Editing a minibinder against a DUF2019 domain-containing protein

The target is a DUF2019 domain-containing protein: MTTQPLISLTLQELVAEFVEVSLQQERAERLLEQSKINRAVRRRFEIRDELKCRDGDQRRMLRDLYDHPSSQVQLNAASSTLFHFPEEARQKIEYLSRWEVGLVALEARTLLSALDKRGWVPT

The starting binder: MSKIKQFLFQFGYRIFGDEDLAQDFVDAFDDDDDDDDDDNYEKLEKKAREVNFSFSKKLKKKKQ

Here is the predicted structure of the unmutated complex.
Amino acid sequence: MTTQPLISLTLQELVAEFVEVSLQQERAERLLEQSKINRAVRRRFEIRDELKCRDGDQRRMLRDLYDHPSSQVQLNAASSTLFHFPEEARQKIEYLSRWEVGLVALEARTLLSALDKRGWVPT
Amino acid sequence: MSKIKQFLFQFGYRIFGDEDLAQDFVDAFDDDDDDDDDDNYEKLEKKAREVNFSFSKKLKKKKQ
Repeated sequence: MTTQPLISLTLQELVAEFVEVSLQQERAERLLEQSKINRAVRRRFEIRDELKCRDGDQRRMLRDLYDHPSSQVQLNAASSTLFHFPEEARQKIEYLSRWEVGLVALEARTLLSALDKRGWVPT
Repeated sequence: MSKIKQFLFQFGYRIFGDEDLAQDFVDAFDDDDDDDDDDNYEKLEKKAREVNFSFSKKLKKKKQ
């Protein structure tokens, strides 16, 4: 939603923007709009990277989103915090892979495959 | 790269944020299948499910 430079945002504003772009991703996936999906995803990773660069690696703030009403927000938050909370984040991803439907469940299963079968370690 | 491979790359990338792993997901796609330039996103989603099944199998690789 916002186009402000990320470096100018507070931590709380970065977390809010993370939620907003995750909801944009969710809506674009439901509407089958690939270019909008790609834009939201690119912005989300930029936000993740900005949080990582903040003092003390502030991606851990995204843990508060594990209980967000949107399952897409939950998945995006859990996947972005695997380094910090490997057990809790994985439990959230496993829950989404088993009990959600549609693209969120497929994304969660694909993420687990990368962790378990392809040796991927998020840093 | 074909439209379906472009879609599969973006599907992997949205999950991983990692181009190498997104390419591994694309590489699990079997090129022997019908190379359909289908603009129907639901059919592309179905293909992503099929690739995820192949991706979830342990492939023989030199690098583990």

All structures and binding effects here are model predictions, so experiments might show something different.

1. In the starting binder, the first parent, Ile15 rests against target Glu107, Thr110 and Leu111, while Ser56 grazes target Ser113 and Lys117. Is p.Ile15His with p.Ser56Trp good or bad for binding? Bad, by prediction, so the parent stays. The mutant cannot be placed reliably on the target. Polar histidine may suit the isoleucine's site poorly, though the bulky tryptophan could also be responsible.

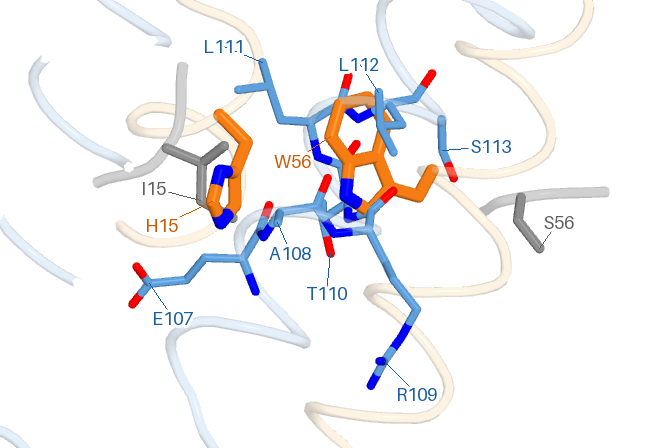
Edits p.Ile15His and p.Ser56Trp laid onto the parent's pose, with old side chains gray, new ones orange and target residues, including Glu107, Thr110 and Leu111, blue. Only one of the repeated predictions is pictured each time, with dashes for its possible hydrogen bonds; the description keeps to bonds found in a majority of the models.

2. Binder Arg14 forms salt bridges with target Glu29 and Glu107, lies against Val41 and has a backbone hydrogen bond with Arg44; binder Gly17 brushes target Phe45. Does the mutant with p.Arg14Tyr and p.Gly17Phe bind more tightly than the parent? No, it is predicted to bind less tightly. No dependable binding mode emerges. Tyrosine cannot replace the positive charge between the glutamates, and phenylalanine may strain or crowd the glycine's loop.

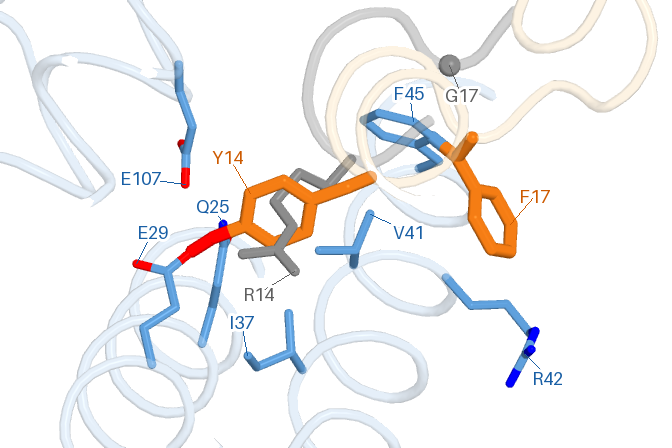
Edits p.Arg14Tyr and p.Gly17Phe near target Glu29, Val41, Phe45 and Glu107.

3. Binder Phe11, in helix 1, covers target Leu106, Glu107 and Thr110, and binder Arg49, in helix 3, also meets that leucine. Would you regret ordering p.Phe11Leu with p.Arg49Lys? Probably, since modelled binding gets worse. The mutant's placement is uncertain. Both edits keep the general chemistry, which suggests that size or shape matters at one or both positions.

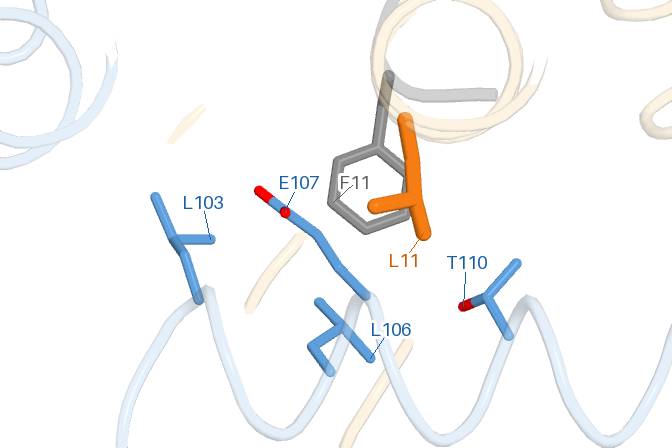
Edit p.Phe11Leu beside target Leu103, Leu106, Glu107 and Thr110.

4. Binder Lys47, in helix 3, and Lys58, in helix 4, make no lasting target contact. Do p.Lys47Met and p.Lys58Arg make the binder less sticky? No, it is predicted to be stickier, and this mutant becomes the parent. The binder shifts: Met47 settles on target Leu106, Arg58 skims target Leu32, and Gln10 leaves target Asn38. Exchanging a charge for a nonpolar side chain beside a leucine plausibly helps, but neither edit is tested alone.

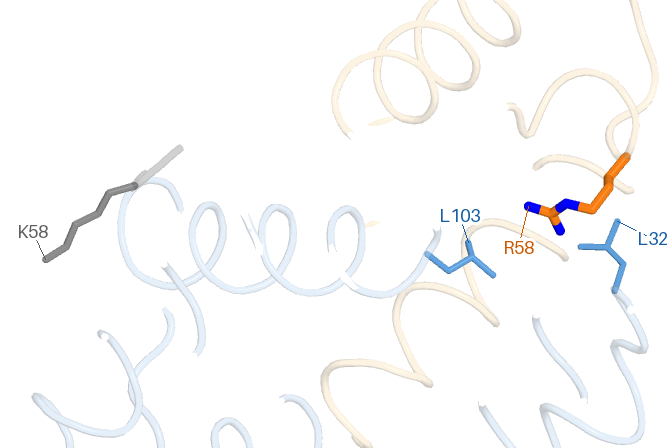
Edit p.Lys58Arg near target Leu32 and Leu103, with the old binder laid onto the new pose.

5. In binder helix 2, Leu21 leans on target Trp120 and Ala28 just reaches target Arg118. How would you sum up the effect of p.Leu21Asp with p.Ala28Leu? Greatly enhanced predicted binding, and both edits join the parent. Asp21 hydrogen-bonds to Trp120, and Leu28 lies against Arg118. Binder Gln10 trades target Gln34 for Asn38, Phe11 gains target Leu103, and Tyr13 gains target Arg42. Aspartate can accept a bond from a tryptophan NH and leucine can cover an arginine's hydrocarbon stem, so either or both may seat the binder better.

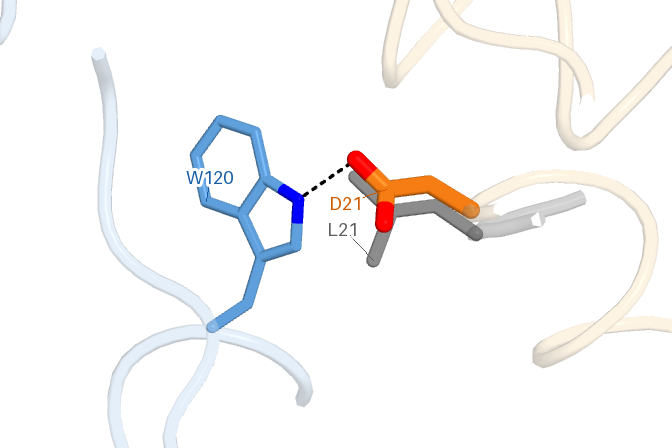
Edit p.Leu21Asp beside target Trp120.

6. Binder Val51 now nestles among target Val101, Ala105, Leu106 and Arg109, with a backbone-to-backbone hydrogen bond to Gly102; binder Ser54 has no stable partner. Do p.Val51Ser and p.Ser54Glu strengthen or weaken the complex? They weaken it greatly in the model and are dropped. Ser51 keeps most contacts and hydrogen-bonds to Arg109 but loses Val101, while Glu54 stays unengaged. Binder Gly17, Met47 and Lys61 lose target Arg48, Leu106 and Leu32, respectively. A polar bond may be poor compensation for valine's nonpolar bulk.

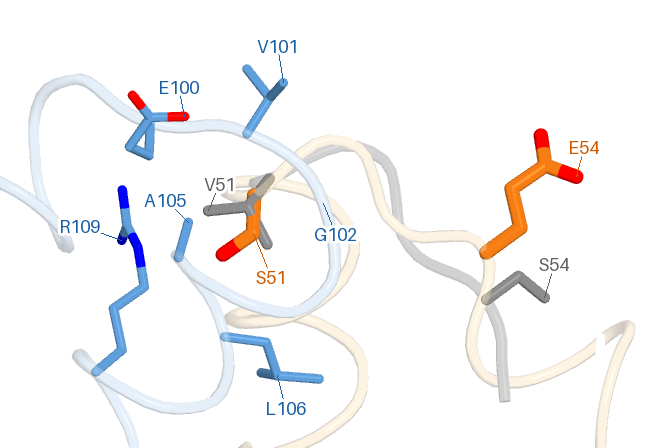
Edits p.Val51Ser and p.Ser54Glu with target Val101, Gly102, Ala105, Leu106 and Arg109.

7. Binder Lys5 has no regular target contact, whereas Ile15 sits against target Glu107, Thr110 and Leu111. Good or bad for binding: p.Lys5Glu with p.Ile15Thr? Very bad, the model predicts. It finds no trustworthy arrangement of the complex. The smaller, more polar threonine is the likelier cause given its place in the interface, although the charge reversal may contribute.

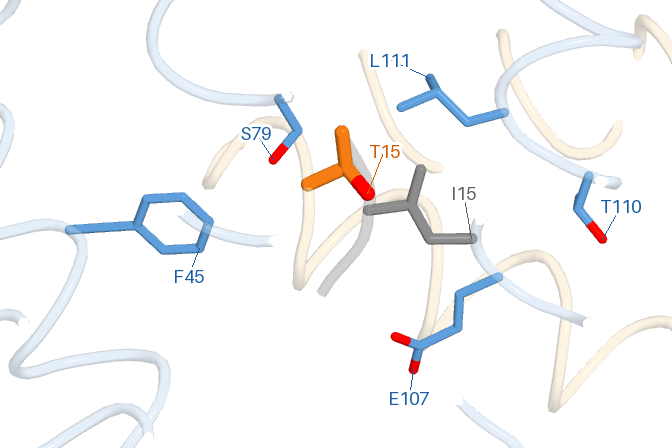
Edit p.Ile15Thr among target Phe45, Glu107, Thr110 and Leu111.

8. Binder Gln10 touches target Asn38, and Ile15 meets target Glu107, Thr110 and Leu111. Does combining p.Gln10Asp with p.Ile15Thr give tighter binding than the parent's? No, computed binding is much looser. Asp10 only brushes target Gln34 and Asn38, and Thr15 loses Glu107. Binder Phe16 picks up target Thr110, while Lys61 loses target Leu32. Both new side chains are smaller and probably fill their sites less well.

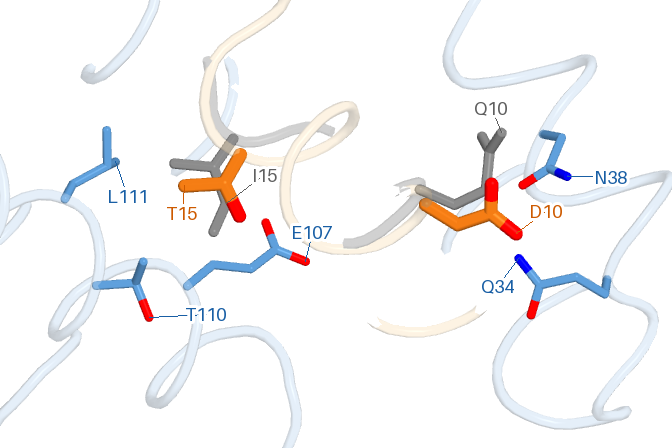
Edits p.Ile15Thr and p.Gln10Asp with target Gln34, Asn38, Glu107, Thr110 and Leu111.

9. The parent's Gln10 rests on target Asn38, and its Ser54 holds no target residue. Is p.Gln10Asp with p.Ser54Glu an order you would regret? Probably, as predicted binding is far worse. Asp10 still touches Asn38 and even hydrogen-bonds to it, while Glu54 finds no partner. However, binder Phe11, Tyr13 and Gly17 lose target Leu103, Arg42 and Arg48, respectively. The added negative charge may unsettle helix 1, outweighing the new bond.

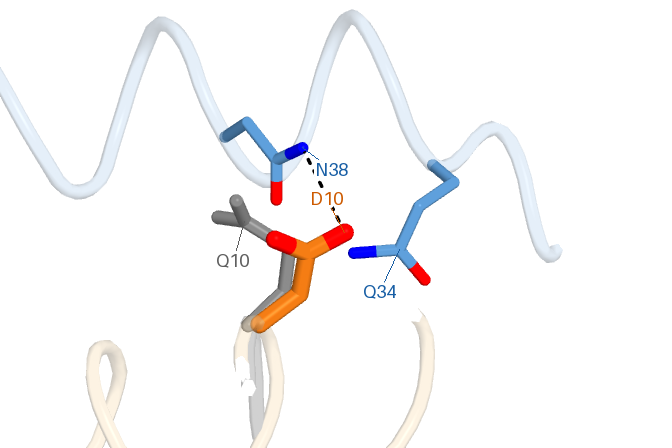
Edit p.Gln10Asp beside target Gln34 and Asn38.

10. Binder Gln10 meets target Asn38, and Phe11 spans target Leu103, Leu106, Glu107 and Thr110. With p.Gln10Arg and p.Phe11His, does the binder become less sticky? Yes, it is expected to be much less sticky. Its position on the target is unresolved. Histidine keeps a ring but probably matches the leucines poorly because it is polar; the arginine's effect cannot be separated out.

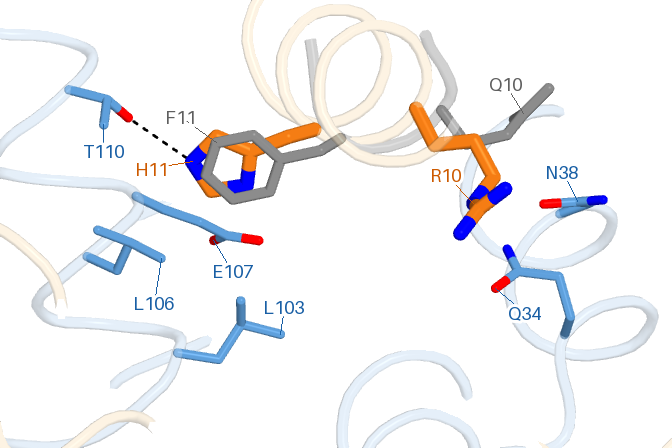
Edits p.Phe11His and p.Gln10Arg with target Asn38, Leu103, Leu106, Glu107 and Thr110.

11. Binder Leu28 lies along target Arg118, and Val51 occupies the patch around target Val101, Ala105 and Leu106. What, in short, follows from p.Leu28Ile with p.Val51Ser? Sharply reduced binding in the model. Ile28 keeps Arg118, but Ser51 makes no sustained contact. Binder Phe11, Gly17 and Ala48 lose target Leu103, Arg48 and Leu106, respectively. Serine has now fared badly alongside different edits, which suggests that this patch needs valine's nonpolar surface.

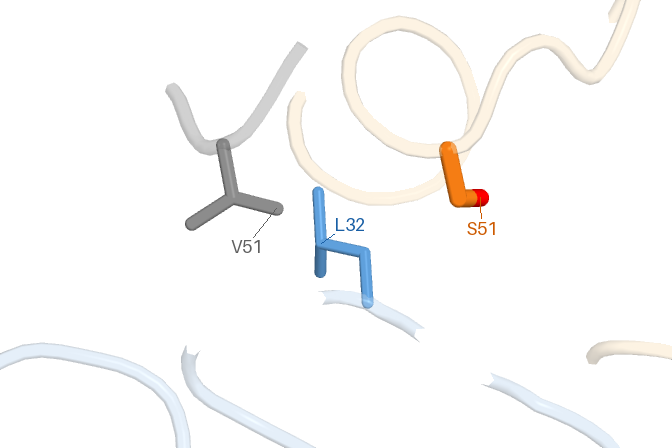
Edit p.Val51Ser near target Leu32, with the old binder laid onto the new pose.

12. Binder Phe16 fits against target Leu111, Ala114 and Trp120, while Asn52 lightly touches target Val101 and Gly102. Do p.Phe16Asp and p.Asn52Val strengthen or weaken the complex? They are predicted to weaken it severely. No reliable bound structure results. Putting a small, charged group into a hydrophobic site is probably costly, though the loop edit at 52 may add to the loss.

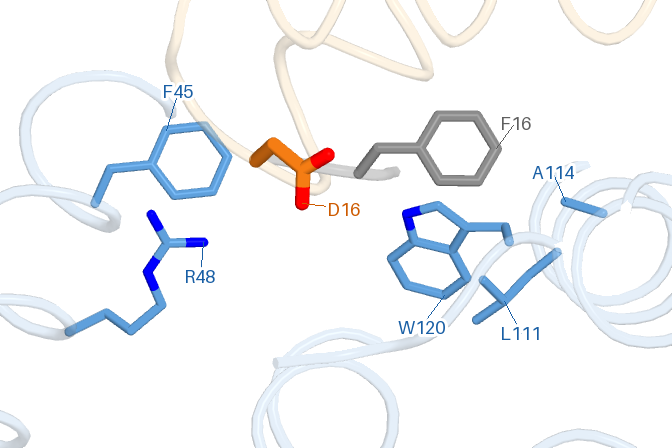
Edit p.Phe16Asp among target Phe45, Leu111, Ala114 and Trp120.

13. In binder helix 3, Glu45 has no steady partner, and Met47 lies across target Leu106 and Arg109. Are p.Glu45Leu and p.Met47Gln good or bad for binding? Very bad, according to the prediction. The binder shifts, Gln47 meets target Leu103 instead, and Leu45 remains unengaged. Binder Phe11, Gly17 and Ala48 lose target Leu103, Arg48 and Leu106, respectively. Glutamine, like the original lysine, has a polar tip and may suit Leu106 less well than methionine does.

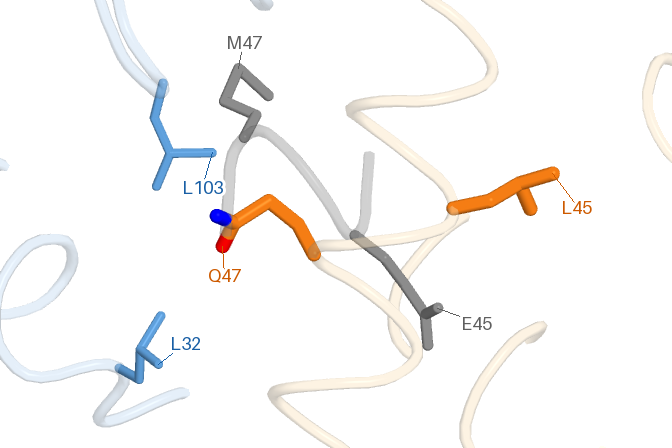
Edits p.Met47Gln and p.Glu45Leu near target Leu32 and Leu103, with the old binder laid onto the new pose.

14. Binder Glu50 forms a salt bridge with target Arg109, and Lys63 skirts target Leu32 through Ser35. Does the mutant with p.Glu50Tyr and p.Lys63His bind more tightly than the parent? No, far less tightly, as modelled. Neither new residue holds the target, and the binder moves. Its Gln10 gains target Gln34, but helix 1 and the following loop lose contacts with target Leu103, Arg42 and Arg48. The salt bridge may have helped to fix the binder's orientation.

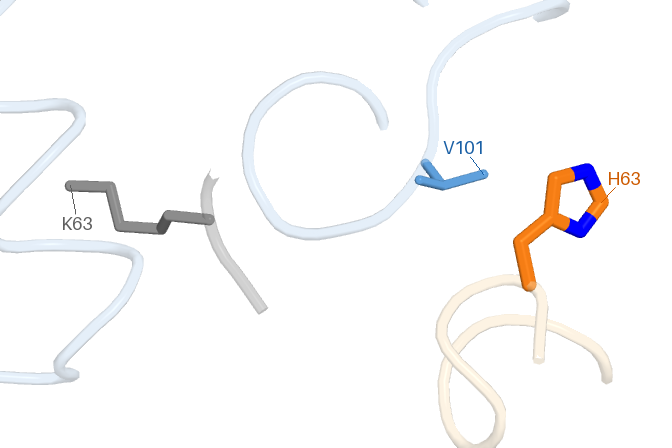
Edit p.Lys63His near target Val101, with the old binder laid onto the new pose.

15. Binder Gln10 contacts target Asn38, and Arg14 bridges target Glu29 and Glu107. Would you regret ordering p.Gln10Lys with p.Arg14Tyr? Probably, because computed binding falls steeply. The model cannot settle on a placement. A positive charge one helical turn away apparently does not substitute for the arginine, and the lysine could carry its own cost.

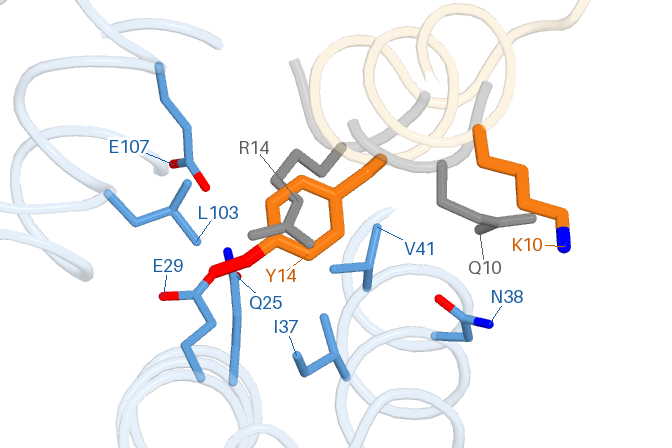
Edits p.Arg14Tyr and p.Gln10Lys with target Glu29, Asn38, Val41 and Glu107.

16. Binder Tyr13 covers target Val41, Arg42 and Phe45. In this parent, Arg58 forms a salt bridge with target Glu29, touches Leu32 and hydrogen-bonds to Gln34. Do p.Tyr13Met and p.Arg58Ser leave the binder less sticky? Yes, much less, by prediction. Met13 only grazes Val41 and Phe45, Ser58 has no lasting contact, and binder Gly17 loses its bond with target Arg48. The loss of a broad ring and the loss of a long, charged side chain plausibly both matter.

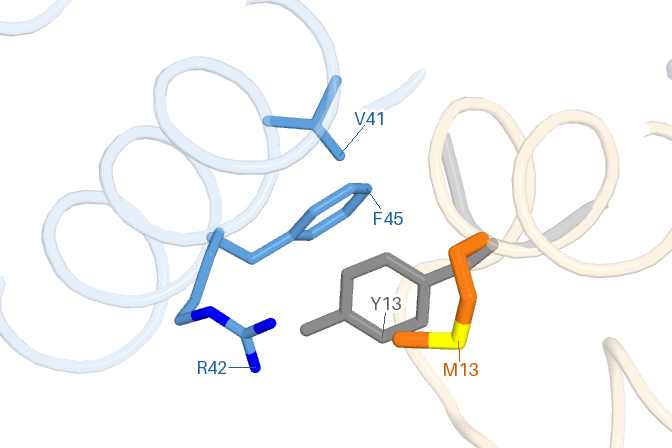
Edit p.Tyr13Met beside target Val41, Arg42 and Phe45.

17. Binder Arg14 pairs with target Glu29 and Glu107, and Val51 sits among target Val101, Ala105, Leu106 and Arg109. How would you summarise the effect of p.Arg14Met with p.Val51Thr? Greatly reduced predicted binding. The bound arrangement is too uncertain to read. Methionine is long but uncharged, and threonine is valine-shaped but polar, so similar shape seems insufficient at one or both sites.

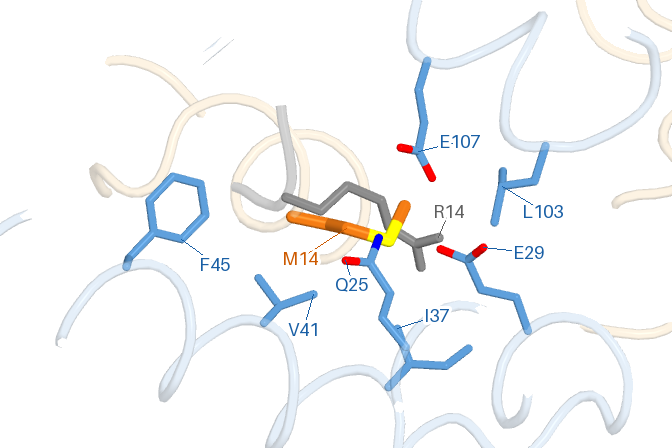
Edit p.Arg14Met near target Glu29, Val41 and Glu107.

18. Binder Asp21 hydrogen-bonds to target Trp120, and Val51 fills the patch beside target Val101 and Leu106. Do p.Asp21Trp and p.Val51Gly strengthen or weaken the complex? They weaken it greatly in the model. The binder shifts, with Trp21 lying against target Arg118, Gly119 and Trp120 without the hydrogen bond, and Gly51 disengaged. Contacts with target Leu103, Arg42 and Arg48 are also lost. Glycine removes valine's side chain and may loosen helix 3, and the tryptophan's bulk could also displace the binder.

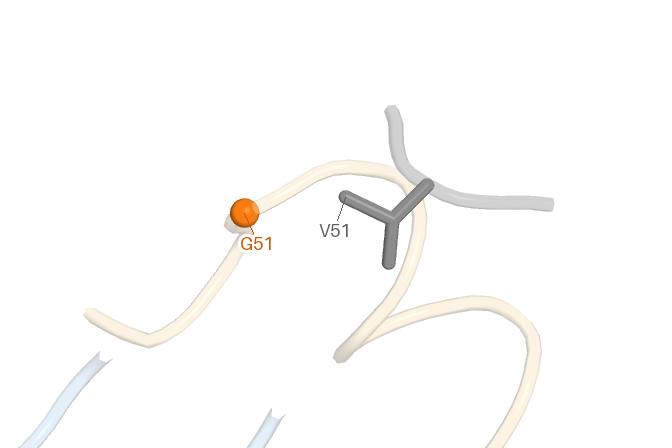
Edit p.Val51Gly, with the old binder laid onto the new pose and no target residue close enough to draw.

The best design overall is mutant 5, which carries p.Leu21Asp, p.Ala28Leu, p.Lys47Met and p.Lys58Arg. It is predicted to bind far better than the starting binder, with a confidently modelled interface.

Its sequence: MSKIKQFLFQFGYRIFGDEDDAQDFVDLFDDDDDDDDDDNYEKLEKMAREVNFSFSKRLKKKKQ

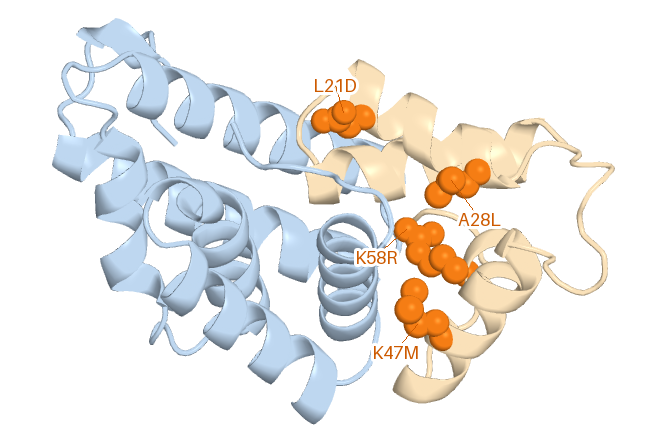
The final complex, with the target pale blue, the binder pale orange and side chains that differ from the start as orange spheres.

The predictions favor a binder whose helix 1 combines nonpolar coverage with a well-placed charge. Arg14 pairs with target Glu29 and Glu107. Around it, aromatic Phe11 covers target Leu103 and Leu106, Tyr13 covers target Val41 and Phe45, and hydrophobic Ile15 and Phe16 meet target Thr110, Leu111, Ala114 and Trp120. Neutral Gln10 beside target Asn38 is also favored, as is Gly17 with its backbone bond to target Arg48.

Beyond that helix, they favor a hydrogen-bond acceptor at binder position 21 for target Trp120 and leucine at 28 for target Arg118. Nonpolar binder Met47 and Val51 suit the patch around target Leu106, while Glu50 and Arg58 supply opposite charges for target Arg109 and Glu29.

Because the edits come in pairs, each single-position preference is an inference. Taken together, the predictions argue against removing salt bridges, shrinking aromatic side chains, or putting polar residues or glycine on the nonpolar patches, even where the replacement offers a new hydrogen bond.